The target is the toxin CcdB from Roseobacteraceae. Its site comprises a C-terminal helix, neighbouring strands and the loops around them, and is bound in the model by an 83-residue minibinder.

Target sequence: MAQYRVYRLQGGELVLDLQTDMIATSTRIVARLVPPEEVGPALKDATPILRVDGRPMLLLTTHMAAVPGAILQDEVQDLSGDSYTILRAVDMVFTGI

Starting binder: SILEALSEINVDDFDSAEEYQEKIRKVMKENKEEAKKLSPKDREEYRTIIFQLMNAAQSKFESSYKNGDIDKYFSFDLNFFFS

Predicted structure:
Amino acid sequence: MAQYRVYRLQGGELVLDLQTDMIATSTRIVARLVPPEEVGPALKDATPILRVDGRPMLLLTTHMAAVPGAILQDEVQDLSGDSYTILRAVDMVFTGI
Amino acid sequence: SILEALSEINVDDFDSAEEYQEKIRKVMKENKEEAKKLSPKDREEYRTIIFQLMNAAQSKFESSYKNGDIDKYFSFDLNFFFS
């Protein structure tokens, strides 16, 4: 597992690893990626749209979870090229814009 | 400072995940204007401290199942700024 990687969980959910590689813990901080049509009004830049496997997905930055690293096995994409957008969203959520 | 205030939160002082989360949220809300003005270096530290607090909750309260598959782990609702 590594920051900015997208994993598919056993139940089929997609999650993005948000945790800096500077923290060495058995758990990782993640947020779900969901189809934008499944959510109400997005918070724009705080819940950004990211392209995963060619599909637009909304990052639920407002709802984070600490999960065991062991469940982060099925890496489906590397979003490190979107690091600015992702970190901006995390900062907006943590400061409340 | 908000970095000092967050660093003083010790998961071992709390009997429930809910009380722990509320303390974190309160500190974040009370120091919101300072948080907006953090230098890039201090903002990185701010994120790091918050992530560490969340990981500590999972370690202490582990399997605090709330909702759904991913929500069976410790989760932190950050909507309080935007609602």

All structures and effects described here are computed predictions, untested by experiment. Mutated residues belong to the binder and their contact partners to the target. Each variant is compared with the parent sequence, meaning the best design so far, which stays in place unless a variant improves on it.

R47V+D77V+N79Q alters Arg47, which forms a salt bridge with Asp91 and lies against Leu87, Val90 and Phe94; Asp77, which grazes Thr62 and His63; and Asn79, which touches Thr62. The change sharply decreases predicted affinity. No reliable binding mode emerges. Valine lacks arginine's reach and charge, a plausible cause, though the other mutations may contribute.

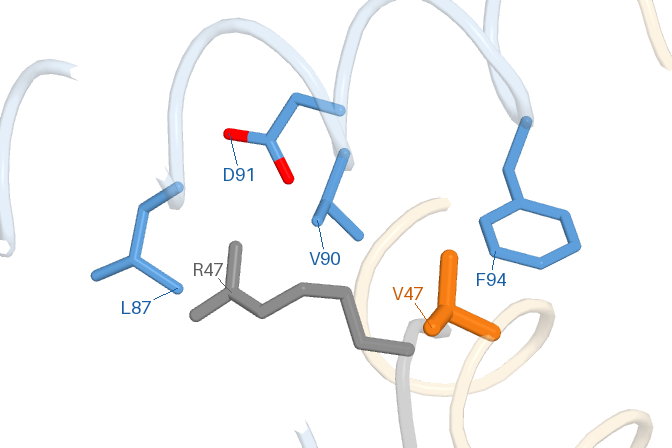
R47V near target Leu87, Val90, Asp91 and Phe94, with the old side chain gray, the new one orange and target residues blue. Only one of the repeated predictions is pictured each time, with dashes for its possible hydrogen bonds; the discussion ignores those that don't recur across predictions.

K32I+D69P+F76Q replaces Lys32, which touches Gly96; Asp69, close to the like-charged Glu13; and Phe76, whose backbone pairs with Met64. This variant is predicted to bind about as strongly as the parent sequence. Ile32 meets Thr95, while Pro69 and Gln76 make no lasting contact. Binder Phe74 loses its backbone bond to Ala66 but gains packing on Val30 and Arg32, so gains and losses may cancel.

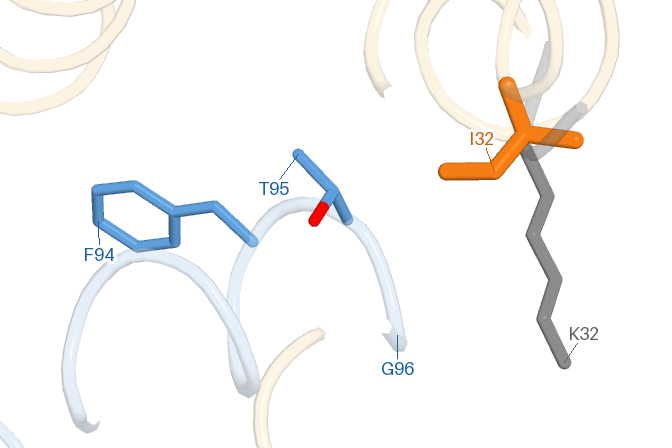
K32I near target Phe94, Thr95 and Gly96.

S59D changes a third-helix serine with no persistent target contact. Following this mutation, the target is expected to be bound about as well as before. Asp59 only brushes Ser26, apparently too little to matter.

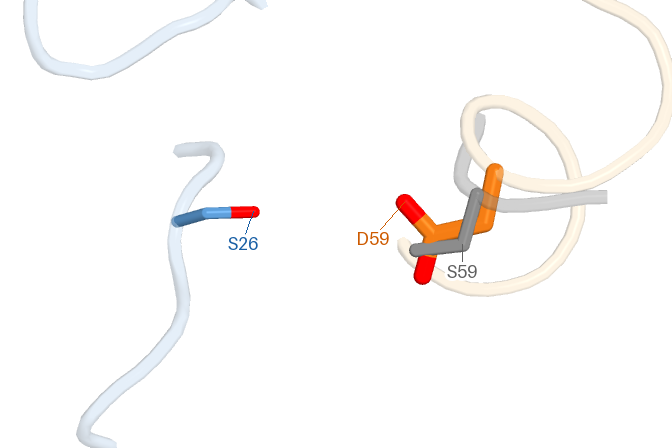
S59D near target Ser26.

R43M+R47W+D69N removes both arginines that contact Asp91, along with the aspartate near Glu13. In the model, this binder underperforms the parent sequence. Met43 touches Asp91 and Thr95, Trp47 keeps the nonpolar contacts and hydrogen-bonds to Asp91, and Asn69 hydrogen-bonds to Glu13. These neutral groups probably fail to make up for the lost salt bridge.

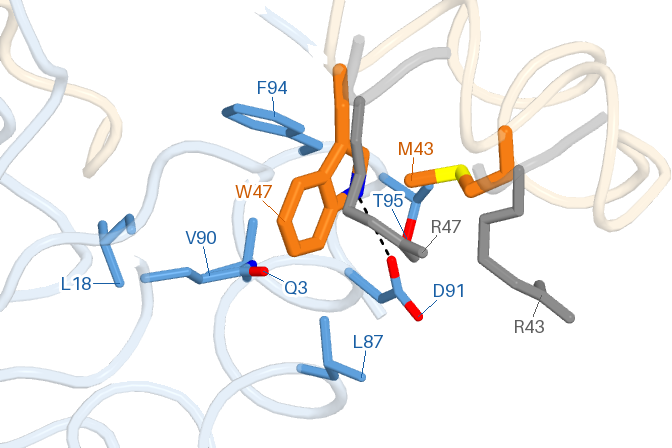
R47W and R43M near target Leu87, Val90, Asp91, Phe94 and Thr95.

D69N alone removes the negative charge beside Glu13. It leaves predicted affinity essentially unchanged. Asn69 scarcely reaches Glu13, suggesting that the repulsion costs little and that the previous variant's loss arises from the arginine replacements.

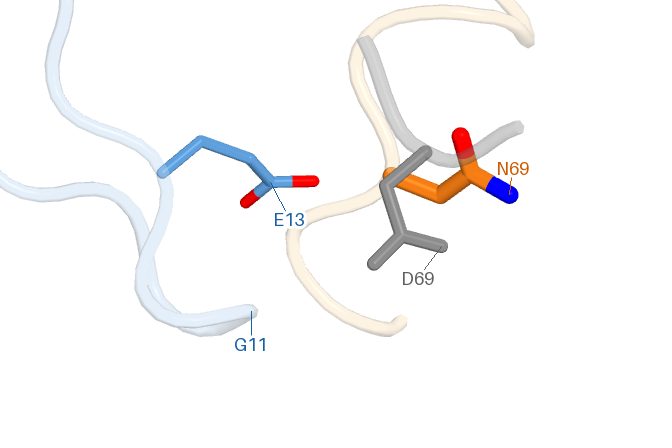
D69N near target Gly11 and Glu13.

F76L shrinks the strand residue whose backbone pairs with Met64. The variant appears, by prediction, to bind more strongly and becomes the parent sequence. Leu76 keeps the same bond, so its own contacts do not explain the gain. The third helix may settle differently: binder Gln52, Met54 and Asn55 newly engage Ile23, Ala65 and Thr25, respectively, while some other packing is lost.

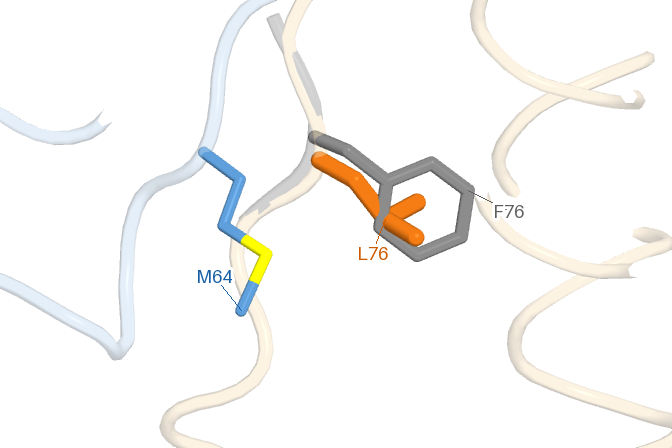
F76L near target Met64.

S59D+L78F+F81L combines the exchange at the noncontacting Ser59 with mutations of Leu78, which bonds to the Thr62 backbone and touches Val93 and Phe94, and Phe81, which touches Gly96. The target is now predicted to be bound better, and all three mutations are carried forward. Phe78 adds packing on Thr62 and Met64, Leu81 meets Phe94, and Asp59 hydrogen-bonds to Ser26. The larger ring plausibly fills this nonpolar patch more completely, but its contribution is not isolated.

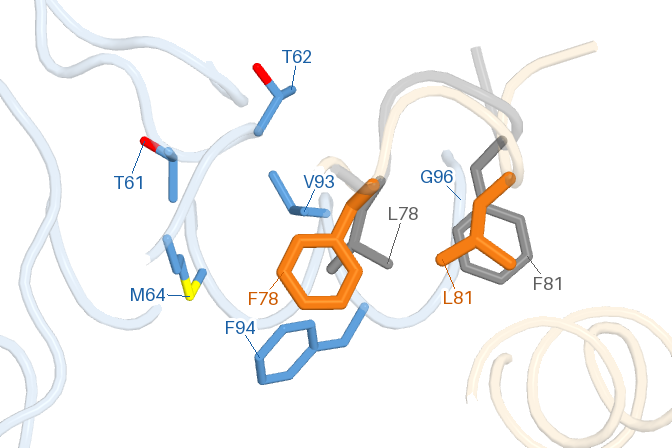
L78F and F81L near target Thr62, Met64, Val93, Phe94 and Gly96.

R43L+F78M+N79S changes Arg43, now salt-bridged to Asp91; Phe78, set against Thr62, Met64, Val93 and Phe94; and Asn79, which skims Leu43 and Thr62. The modelled binder falls far below the parent sequence. Leu43 of the binder touches Asp91 and Thr95 without pairing charges, and Met78 gives up packing on Thr62, although Ser79 gains it. Losing both the charge and the rigid ring may account for the drop.

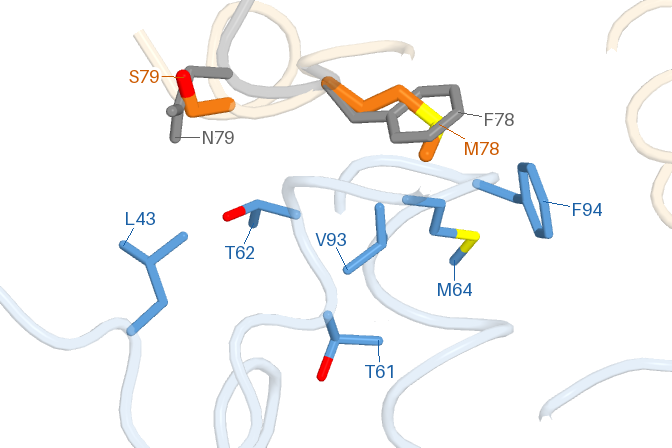
F78M and N79S near target Leu43, Thr62, Met64, Val93 and Phe94.

M28I+I70M+F78L alters Met28, which rests on Phe94; Ile70, which bonds through its backbone to Glu13 and packs against Val15, Arg32, Ala65 and Val67; and the ring at Phe78. The change greatly decreases computed affinity. Ile28 hardly reaches Phe94, Leu78 loses packing on Thr62 and Met64, and Met70 shifts toward Leu9, leaving Ala65 and Val67. Binder Asp71 also loses its bonds to Arg32 and His63, so several regions seem to loosen together.

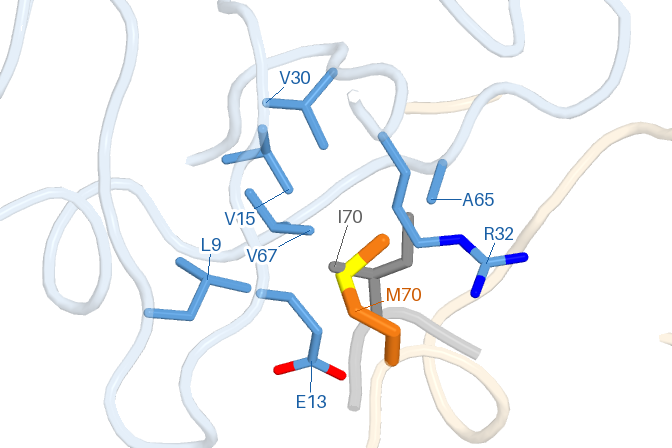
I70M near target Leu9, Glu13, Val15, Arg32, Ala65 and Val67.

R47Q+F51Y+I70V affects the Arg47 salt bridge, the Ile70 packing, and Phe51, which lies against Leu18, Gln19, Ile29 and Phe94. This variant is predicted to bind less strongly. Tyr51 keeps those contacts and adds Ile23, but Gln47 loses Asp91 and Leu87, and Val70 packs only on Arg32. The shortened side chains are the likelier cause.

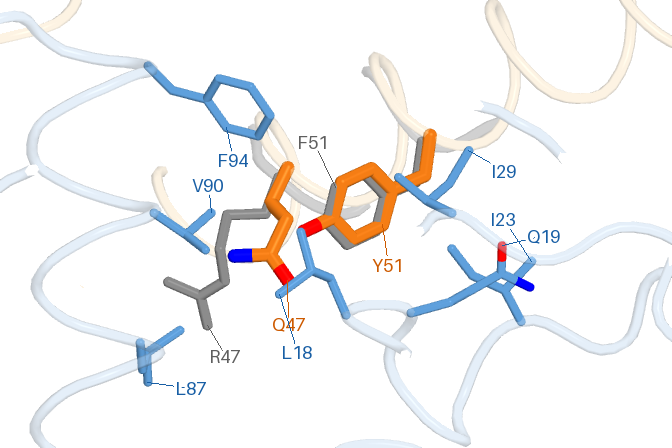
F51Y and R47Q near target Leu18, Gln19, Ile23, Ile29, Leu87, Val90 and Phe94.

T48I+L76Y+F78Y replaces Thr48, which touches Ile23; Leu76, paired with Met64; and Phe78, on the patch beside Phe94. Following these mutations, the target is expected to be bound less well. Ile48 adds Thr20, but Tyr76 loses its backbone pairing and Tyr78 packs only on Val93. The added bulk may displace the strand, and a hydroxyl may suit the nonpolar patch poorly.

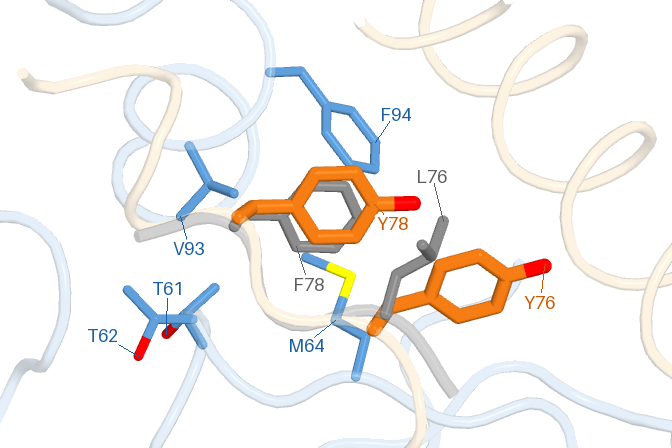
F78Y and L76Y near target Thr62, Met64, Val93 and Phe94.

I70Q+Y73F+F78L changes Ile70, seated by Val15 and Val67; Tyr73, which rests on Val67, Pro68 and Ile71; and Phe78 again. This binder is computed to underperform the parent sequence. Phe73 preserves the tyrosine's contacts, whereas polar Gln70 disengages and Leu78 again loses packing on Thr62 and Met64. Reduced nonpolar burial at positions 70 and 78 probably underlies the decline.

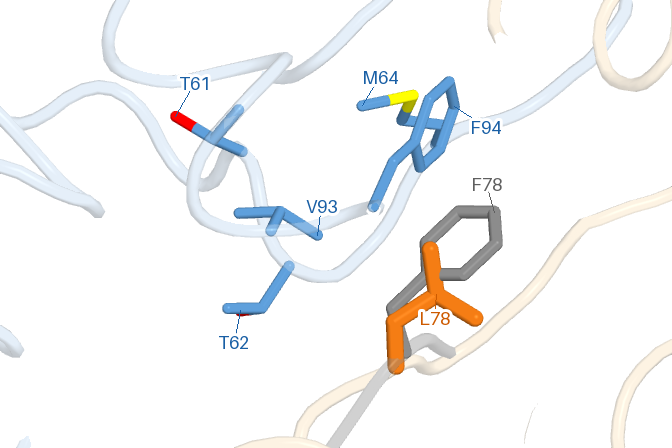
F78L near target Thr62, Met64, Val93 and Phe94.

F51T+F74L+L76A shrinks Phe51, which spans Leu18 to Phe94, and Phe74 and Leu76, whose backbones pair with Ala66 and Met64. The change strongly decreases predicted affinity. Both backbone bonds survive, but Thr51 reaches neither Leu18 nor Phe94. A resulting cavity is a likely explanation, and the other truncations may weaken the binder's own packing.

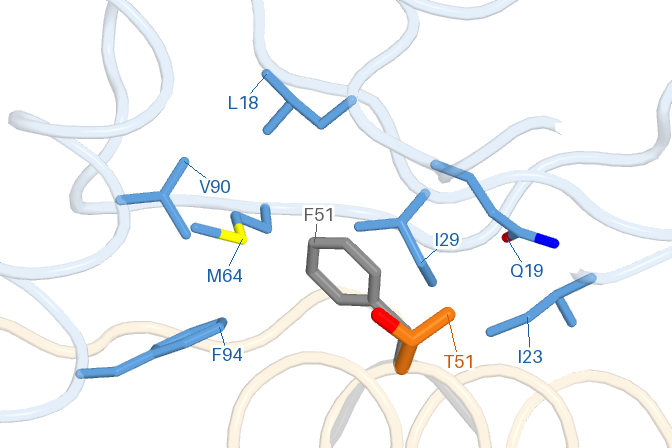
F51T near target Leu18, Gln19, Ile23, Ile29 and Phe94.

I50W enlarges an isoleucine that lies against Phe94. The variant is predicted to bind much less strongly. Trp50 still touches Phe94, but binder Arg43, Leu81 and Phe82 lose packing on Asp91, Phe94 and Leu43, respectively. The indole seems too large for this crowded spot and may push its neighbours away.

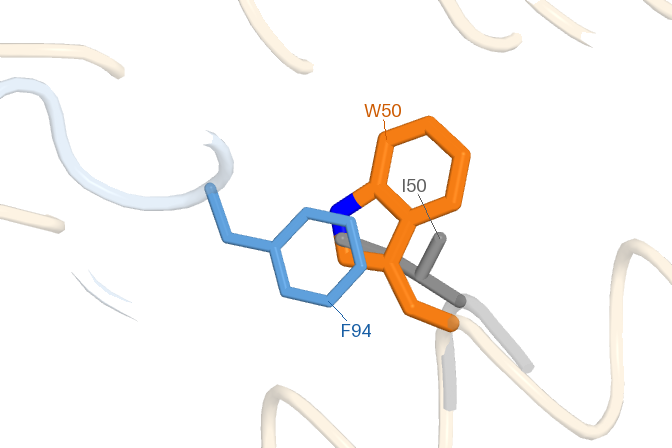
I50W near target Phe94.

K36Y+M54E+D77R alters Lys36, which grazes Thr95; Met54, packed against Ile29, Met64 and Ala65; and Asp77, at the fringe of Thr62 and His63. Following these mutations, the target is expected to be bound far worse. The complex cannot be modelled with confidence. Burying a glutamate among nonpolar residues would be costly, making M54E a likely but unproven cause.

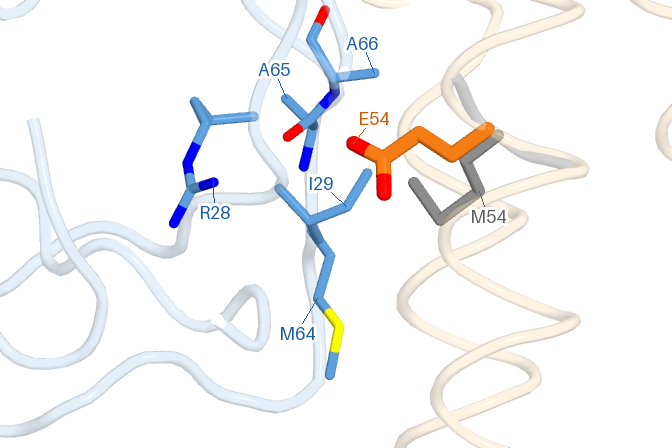
M54E near target Ile29, Met64 and Ala65, with the variant laid onto the earlier design's pose.

K36I+N79T+F82Y changes the lightly engaged Lys36 and Asn79, near Thr95 and Thr62 respectively, and Phe82, which contacts Leu43, Val93, Gly96 and Ile97. The modelled binder outperforms the parent sequence and replaces it. Ile36 packs on Ile97, Thr79 packs on Thr62, and Tyr82 keeps the ring's contacts while hydrogen-bonding to the Met92 backbone. Each could help secure the area around the target's C-terminus, and none can be credited alone.

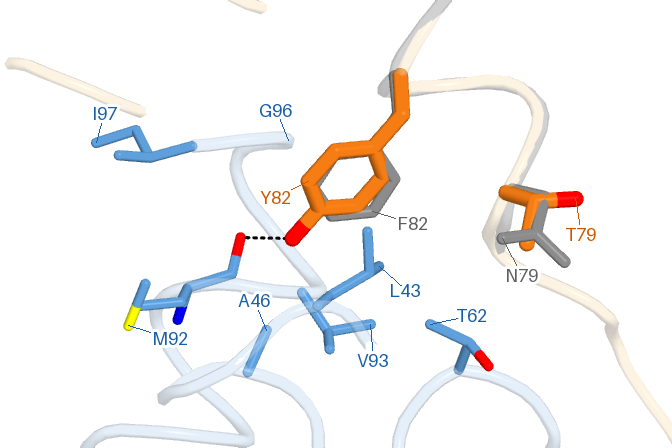
F82Y and N79T near target Leu43, Thr62, Met92, Val93, Gly96 and Ile97.

This variant, K36I+S59D+F76L+L78F+N79T+F81L+F82Y relative to the start, is the best overall. It has a confidently modelled interface and is predicted to bind far better than the starting design.

Final binder: SILEALSEINVDDFDSAEEYQEKIRKVMKENKEEAIKLSPKDREEYRTIIFQLMNAAQDKFESSYKNGDIDKYFSLDFTFLYS

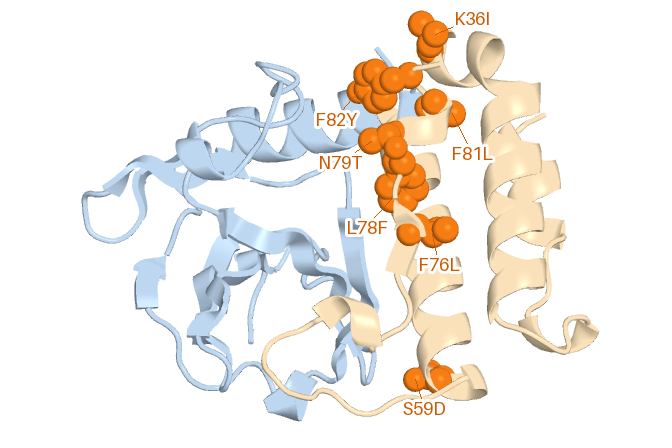
The final complex, with the target pale blue, the binder pale orange and side chains that differ from the start shown as orange spheres.

The predictions favor a close nonpolar enclosure of target Phe94 and the adjoining Ile29, Met64 and Val93, supplied by binder Met28, Ile50, Phe51, Met54, Phe78 and Leu81. They also favor arginines at binder positions 43 and 47 facing target Asp91, isoleucine at 70 against target Val15 and Val67, and leucine at 76 within the backbone pairing along target Thr62 to Ala66. At the rim, they support isoleucine at 36, threonine at 79 and a hydrogen-bonding tyrosine at 82, whereas the charge at 69 matters little.

The predictions disfavor tryptophan at binder position 50 and, less certainly because the mutations occur in combination, neutral replacements for the arginines, a small residue at 51, a charge at 54, and smaller or more polar side chains at 70 and 78.